Researcher: An arginine sits in a loop of our target, the divalent-cation tolerance protein CutA, within reach of both chains of an antibody Fv.

The target sequence is: MATGGSRKYLLFFVTGPEDHMRELARKLVEEKLAACVNLINGIKSTYWWEGKVSEDTESLLIIKTESSKAQELISFVRSNHPYRVPEVIGLEINTGNPEYLNWILESLNIK

The starting Fv is: VH: EVQLVESGGGLVQPGGSLRLSCAASGFDIYDVFMDWVRQAPGKGLEWVADVYALVGQSIYNQRFKGRFTLSVDRSKNTLYLQMNSLRAEDTAVYYCARSGPKMPAFDYWGQGTLVTVSS VL: DIQMTQSPSSLSASVGDRVTITCKASQDIKFYVAWYQQKPGKAPKLLIYSADKLQTGVPSRFSGSGSGTDFTLTISSLQPEDFATYYCQQSYSDTWTFGQGTKVEIK

How does the Fv meet this site?

Modeller: Structures and outcomes here all come from computation, with nothing measured by experiment. Numbering is sequential along each chain; binder residues carry VH or VL, and bare ones are the target's. That arginine, R84, pairs with VH D50. CDR-H3 lies along R84 and V85 and reaches W49, E50, D56 and E58. VL covers S79 to P82, plus D19 and H20 on a helix.

Researcher: VH P104, in CDR-H3, rests against P82. What happens to predicted affinity with VH P104R?

Modeller: It rises sharply, and this candidate becomes the parent. The arginine hydrogen-bonds to the backbone of R78 and Y83 and lies against R84, while VL K30 gains hydrogen bonds to S79 and N80. A long donor side chain probably satisfies carbonyls at the helix end and adjoining loop, which proline cannot do.

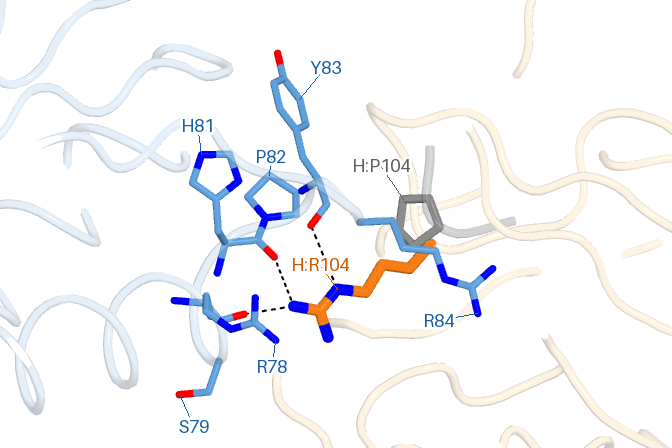
VH P104R near R78, Y83 and R84, with the old side chain gray, the new one orange and target residues blue. The close-ups each come from a single predicted structure, whose polar contacts are dashed; some don't hold up in repeat predictions, and the text doesn't count them.

Researcher: VH D35 forms a salt bridge with R84, VH R98 with E50, and VL K53 with D19; VH R98 also touches W49. True or false: VH D35E + VH R98E + VL K53Q weakens predicted binding.

Modeller: True, so the parent stays. VH E35 keeps its bridge, but VH E98 puts negative charge beside E50, and VL Q53 only grazes H20. Losing two charge pairs and adding repulsion is the likely cost.

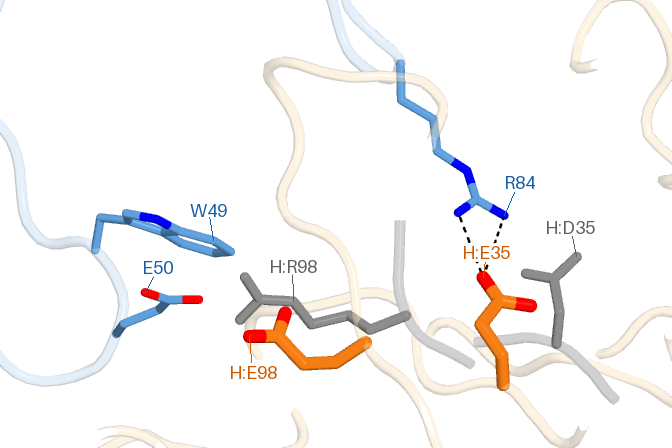
VH R98E and VH D35E with W49, E50 and R84.

Researcher: VH R104 bonds to the R78 and Y83 backbone, and VL Y32 in CDR-L1 to that of S79, N80 and H81. Characterise the predicted outcome of VH R104K + VL Y32H.

Modeller: Essentially unchanged binding, and the parent is kept. Lysine bonds to the R78 and H81 backbone, apparently filling arginine's role. Histidine keeps only the S79 bond, and VL K30 loses its hydrogen bonds, with little net effect.

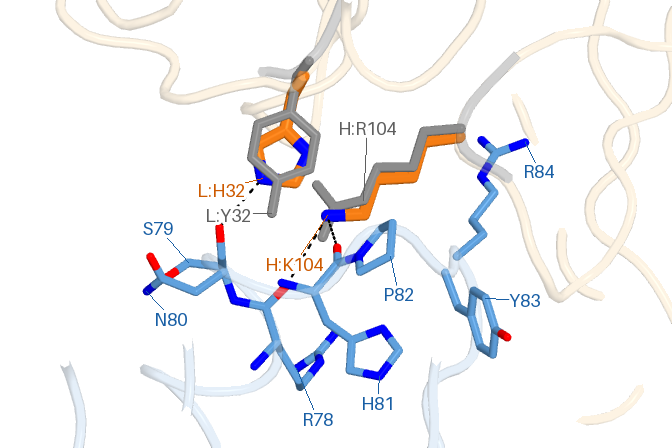
VH R104K and VL Y32H beside the stretch from R78 to R84.

Researcher: VH F33 covers R84 and V85, VL K30 bonds to S79 and N80, and VL F31 touches H20 and N80 to P82. Would VH F33S + VL K30A + VL F31V help or hurt?

Modeller: Hurt badly, by prediction, and it is discarded. The complex cannot be placed reliably, so there are no new contacts to describe. Shrinking two aromatics and a lysine together plausibly removes too much contact surface.

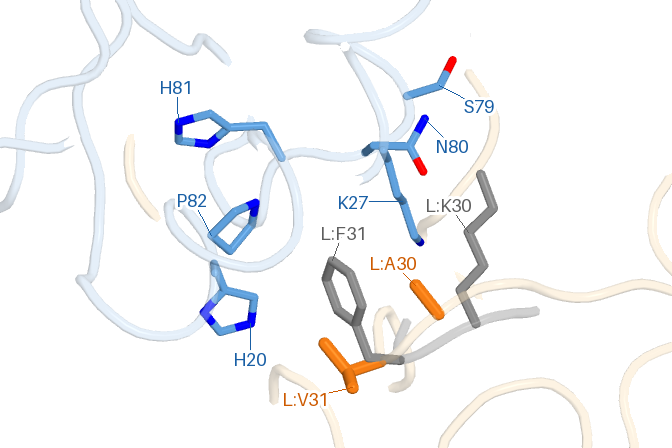
VL F31V and VL K30A with H20 and S79 to P82.

Researcher: From that same phenylalanine on R84 and V85 and lysine on S79 and N80, how does affinity respond to VH F33Q + VL K30H?

Modeller: It is predicted to fall, so we keep the parent. Histidine preserves the lysine's hydrogen bonds. Glutamine bonds to R84 but leaves V85, and R84 loses its links to VH D50 and VH S99. That disturbance may be the cause, though neither mutation is tested alone.

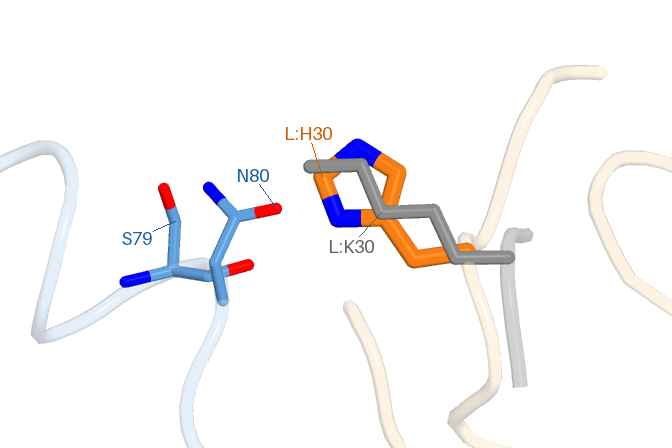
VL K30H beside S79 and N80.

Researcher: VH D31 in CDR-H1 and VL D94 in CDR-L3 make no lasting contact, while VL Y32 bonds to the backbone from S79 to H81. True or false: VH D31E + VL Y32H + VL D94F weakens binding.

Modeller: False, it is predicted to strengthen, giving a new parent. The longer glutamate reaches W49 and the E50 backbone, phenylalanine settles against R84, and histidine keeps just the S79 bond. The added reach may outweigh the losses, which include VH S99's hold on R84, but no single mutation can take the credit.

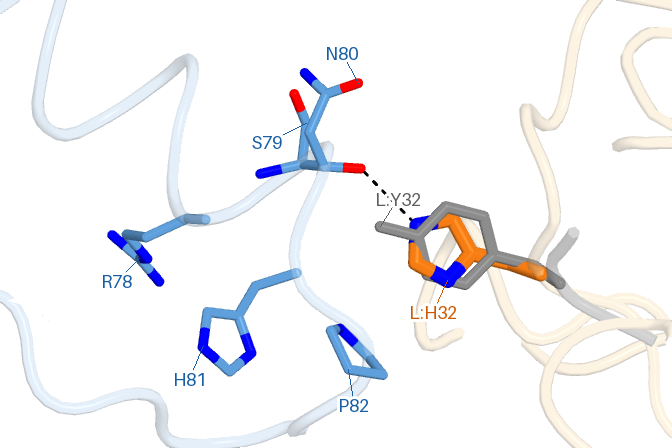
VL Y32H with R78 to P82.

Researcher: VH E31 now touches W49 and E50, and VH F33 still covers R84 and V85. What is the expected outcome of VH E31F + VH F33Y?

Modeller: Impaired binding, and neither is kept. Tyrosine makes the same contacts as before, whereas the new phenylalanine merely brushes W49 and cannot hydrogen-bond to E50. That loss is the more visible suspect.

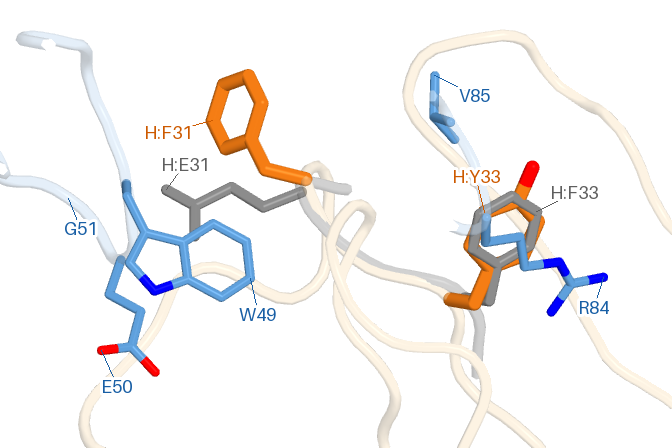
VH F33Y and VH E31F with W49, E50, R84 and V85.

Researcher: VH S99, in CDR-H3, has no stable contact in this parent. Would VH S99V help or hurt?

Modeller: Hurt, in the prediction, so the parent stands. Valine scarcely reaches R84, and VH P101 loses its backbone hydrogen bonds to R84 and V85. In this loop context, the branched side chain may push the main chain out of alignment.

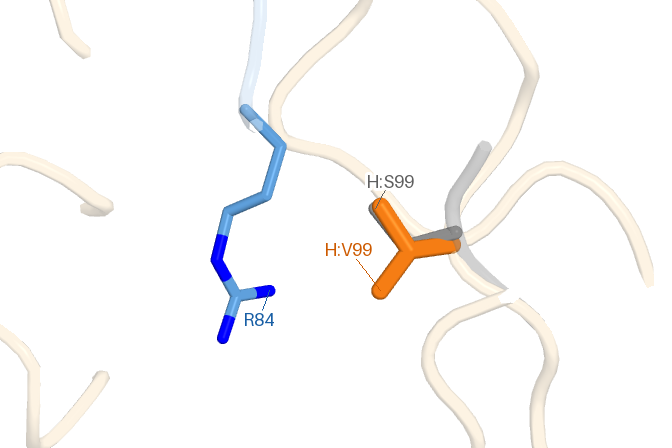
VH S99V beside R84.

Researcher: VL F94 lies against R84. What does VL F94Y do to affinity?

Modeller: Predicted affinity holds steady, and phenylalanine stays. Tyrosine trades the packing for a hydrogen bond to R84, seemingly an even exchange.

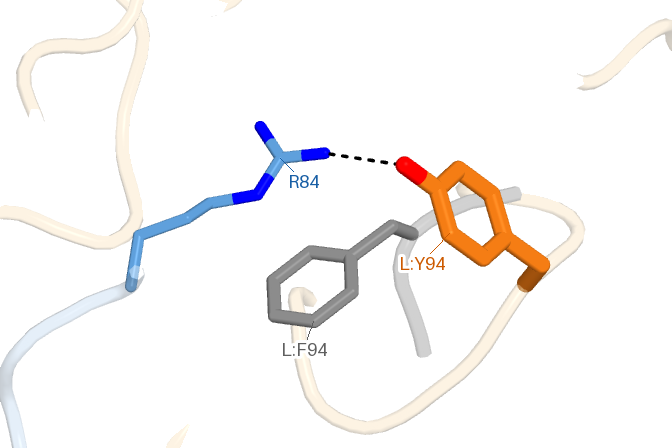
VL F94Y beside R84.

Researcher: VH F33 covers R84 and V85. In CDR-L2, VL S50 grazes H20 and P82, and VL K53 pairs with D19. True or false: VH F33L + VL S50N + VL K53R weakens binding.

Modeller: True, it is predicted to be much weaker and is dropped. Arginine keeps the D19 bridge and asparagine meets P82, but leucine misses V85, and VL F94 and VH R104 lose contact with R84 and P82 respectively. Other contacts form, so the size of the fall is hard to explain.

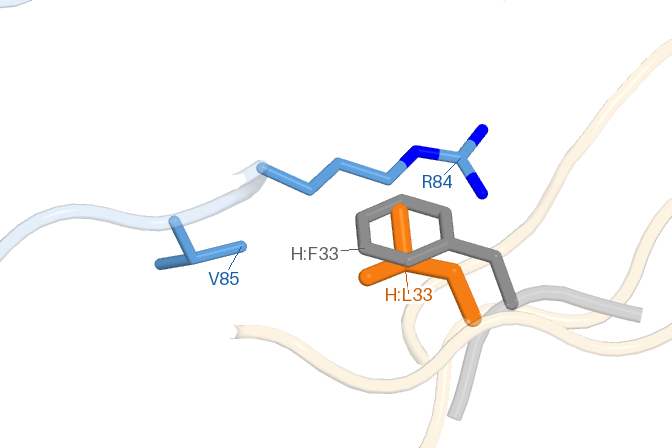
VH F33L with R84 and V85.

Researcher: VL S50 skims H20 and P82, and VL Y92 in CDR-L3 skims S79. Characterise VL S50R + VL Y92H.

Modeller: Severely impaired binding is predicted, so no change of parent. Arginine presses against P82 and histidine still only skims S79, while VL K30, VL H32 and VL F94 lose contacts. Both candidates that enlarge VL S50 fare poorly, hinting that bulk there displaces VL, although each carries other mutations.

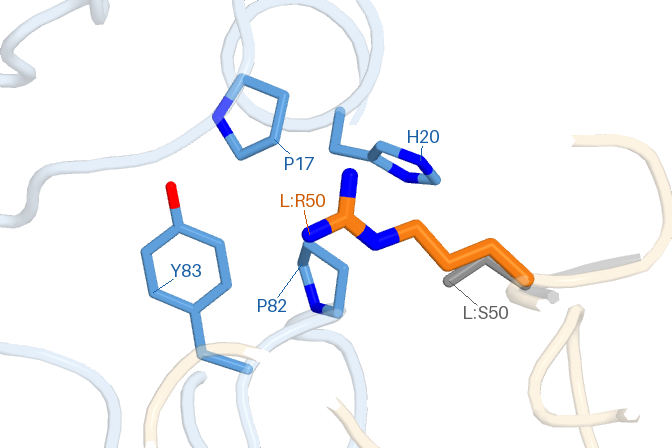
VL S50R with P17, H20, P82 and Y83.

Researcher: VH S99 has no stable contact, and VH G100 lightly touches W49 and R84. Would VH S99V + VH G100P help or hurt?

Modeller: Help, by prediction, and the pair enters the parent. Valine now lies against R84 and proline against W49. VH P101 keeps its backbone bonds, though VH D50 loses its bridge to R84. Since valine alone hurts, proline probably holds the loop in a shape that accommodates it; proline alone is untested.

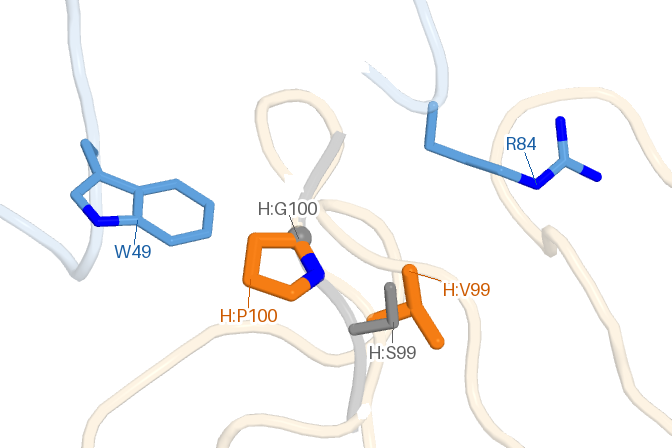
VH G100P and VH S99V with W49 and R84.

Researcher: VH P101 touches W49 and V85 and pairs with the R84 and V85 backbone. VL F31 covers H20 and N80 to P82, and VL H32 bonds to S79. What happens with VH P101W + VL F31H + VL H32Y?

Modeller: Predicted affinity falls steeply, and the parent remains. Tryptophan keeps the pairing and adds Y47 and Y83, and tyrosine engages N80 to P82. But VL H31 holds only H20, and VH E31 loses W49 and E50. Crowding by tryptophan or loss of the phenylalanine's broad coverage could be responsible.

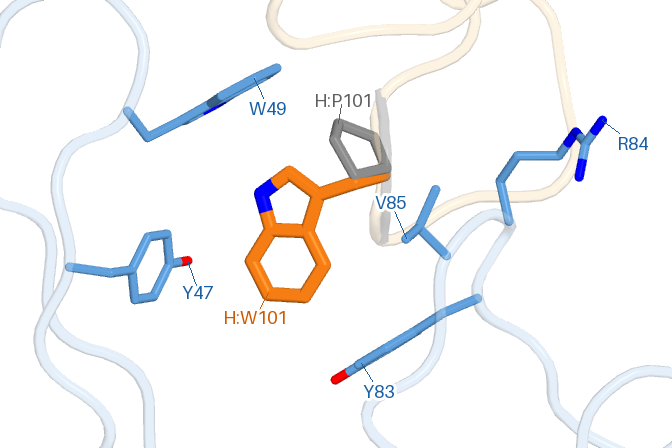
VH P101W with Y47, W49 and Y83 to V85.

Researcher: VH R104 now bonds to the backbone of R78, H81 and Y83 and touches P82 and R84. True or false: VH R104P weakens binding.

Modeller: True, greatly in the prediction, so arginine stays. Proline retains only P82. R84 regains VH D50 and VL W96, which apparently cannot make up for the lost hydrogen bonds.

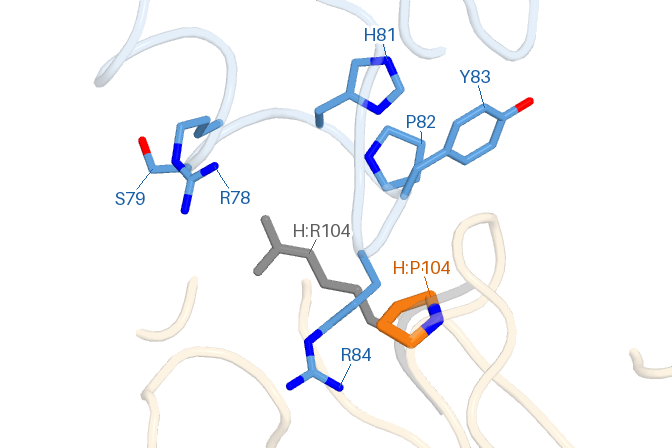
VH R104P beside R78 and H81 to R84.

Researcher: VL F94 still rests against R84. What is the outcome of reverting it with VL F94D?

Modeller: Predicted binding is about the same, and the parent is retained. Aspartate makes no lasting contact, so the ring seems to contribute little here.

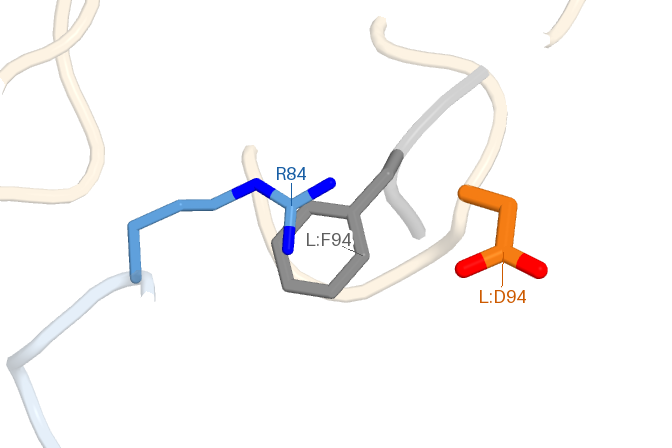
VL F94D near R84.

Researcher: Back to VH R104 and its bonds to the R78, H81 and Y83 backbone: would VH R104Y help or hurt?

Modeller: It is expected to hurt and is not adopted. Tyrosine lies against P82, Y83 and R84 without those hydrogen bonds. It costs less than proline, suggesting that bulk recovers some of what a flexible, positive donor provides.

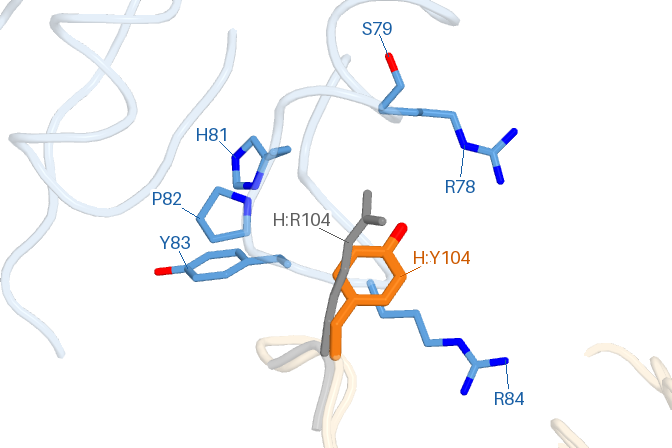
VH R104Y beside R78 and H81 to R84.

Researcher: VH S58, in CDR-H2, has no regular target contact. What happens to affinity with VH S58I?

Modeller: It is predicted to hold steady, and serine stays. Isoleucine makes no regular contact either, presumably being too far away.

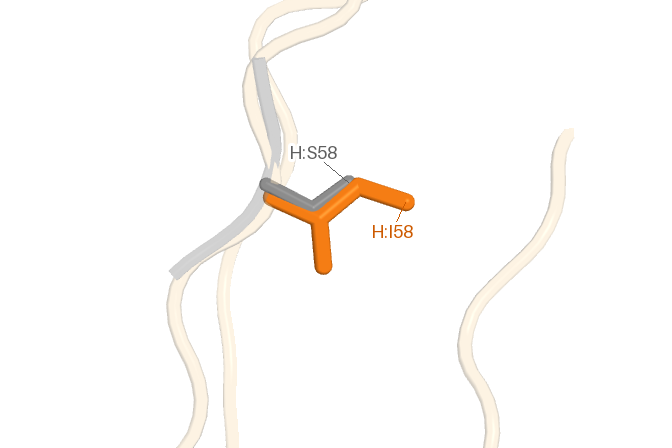
VH S58I, with no target residue close enough to draw.

Researcher: Which design is best overall?

Modeller: The one carrying VH D31E + VH S99V + VH G100P + VH P104R + VL Y32H + VL D94F. Its interface is modelled with confidence, and its predicted binding is far better than the start's.

Its sequence is: VH: EVQLVESGGGLVQPGGSLRLSCAASGFDIYEVFMDWVRQAPGKGLEWVADVYALVGQSIYNQRFKGRFTLSVDRSKNTLYLQMNSLRAEDTAVYYCARVPPKMRAFDYWGQGTLVTVSS VL: DIQMTQSPSSLSASVGDRVTITCKASQDIKFHVAWYQQKPGKAPKLLIYSADKLQTGVPSRFSGSGSGTDFTLTISSLQPEDFATYYCQQSYSFTWTFGQGTKVEIK

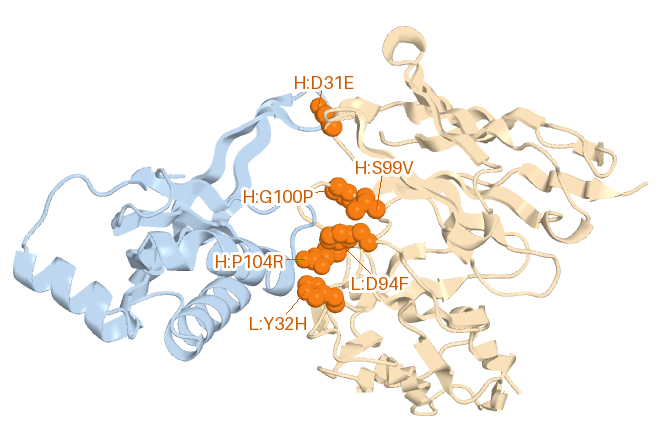
The final complex, with the target pale blue, the binder pale orange and side chains that differ from the start as orange spheres.

Researcher: So what does this target want from a binder?

Modeller: Most clearly, the predictions favor a long, positive donor at VH 104 for the backbone between R78 and Y83: arginine, or apparently lysine, over tyrosine or proline. They favor valine and proline together at VH 99 and 100, against R84 and W49, with VH P101's backbone paired to R84 and V85.

On less direct evidence, they favor phenylalanine at VH 33 and VL 31 to cover V85 and P82, and glutamate at VH 31 to reach the E50 backbone. Positive side chains face the target's acids: VH R98 at E50, VL K53 at D19, and the unvaried VH K102 at D56 and E58. VL 94 and VH 58 tolerate the changes tried.

They disfavor valine at VH 99 without the neighbouring proline. Grouped mutations also warn against negative charge at VH 98, shrinking the two phenylalanines, and extra bulk at VL 50 or VH 101.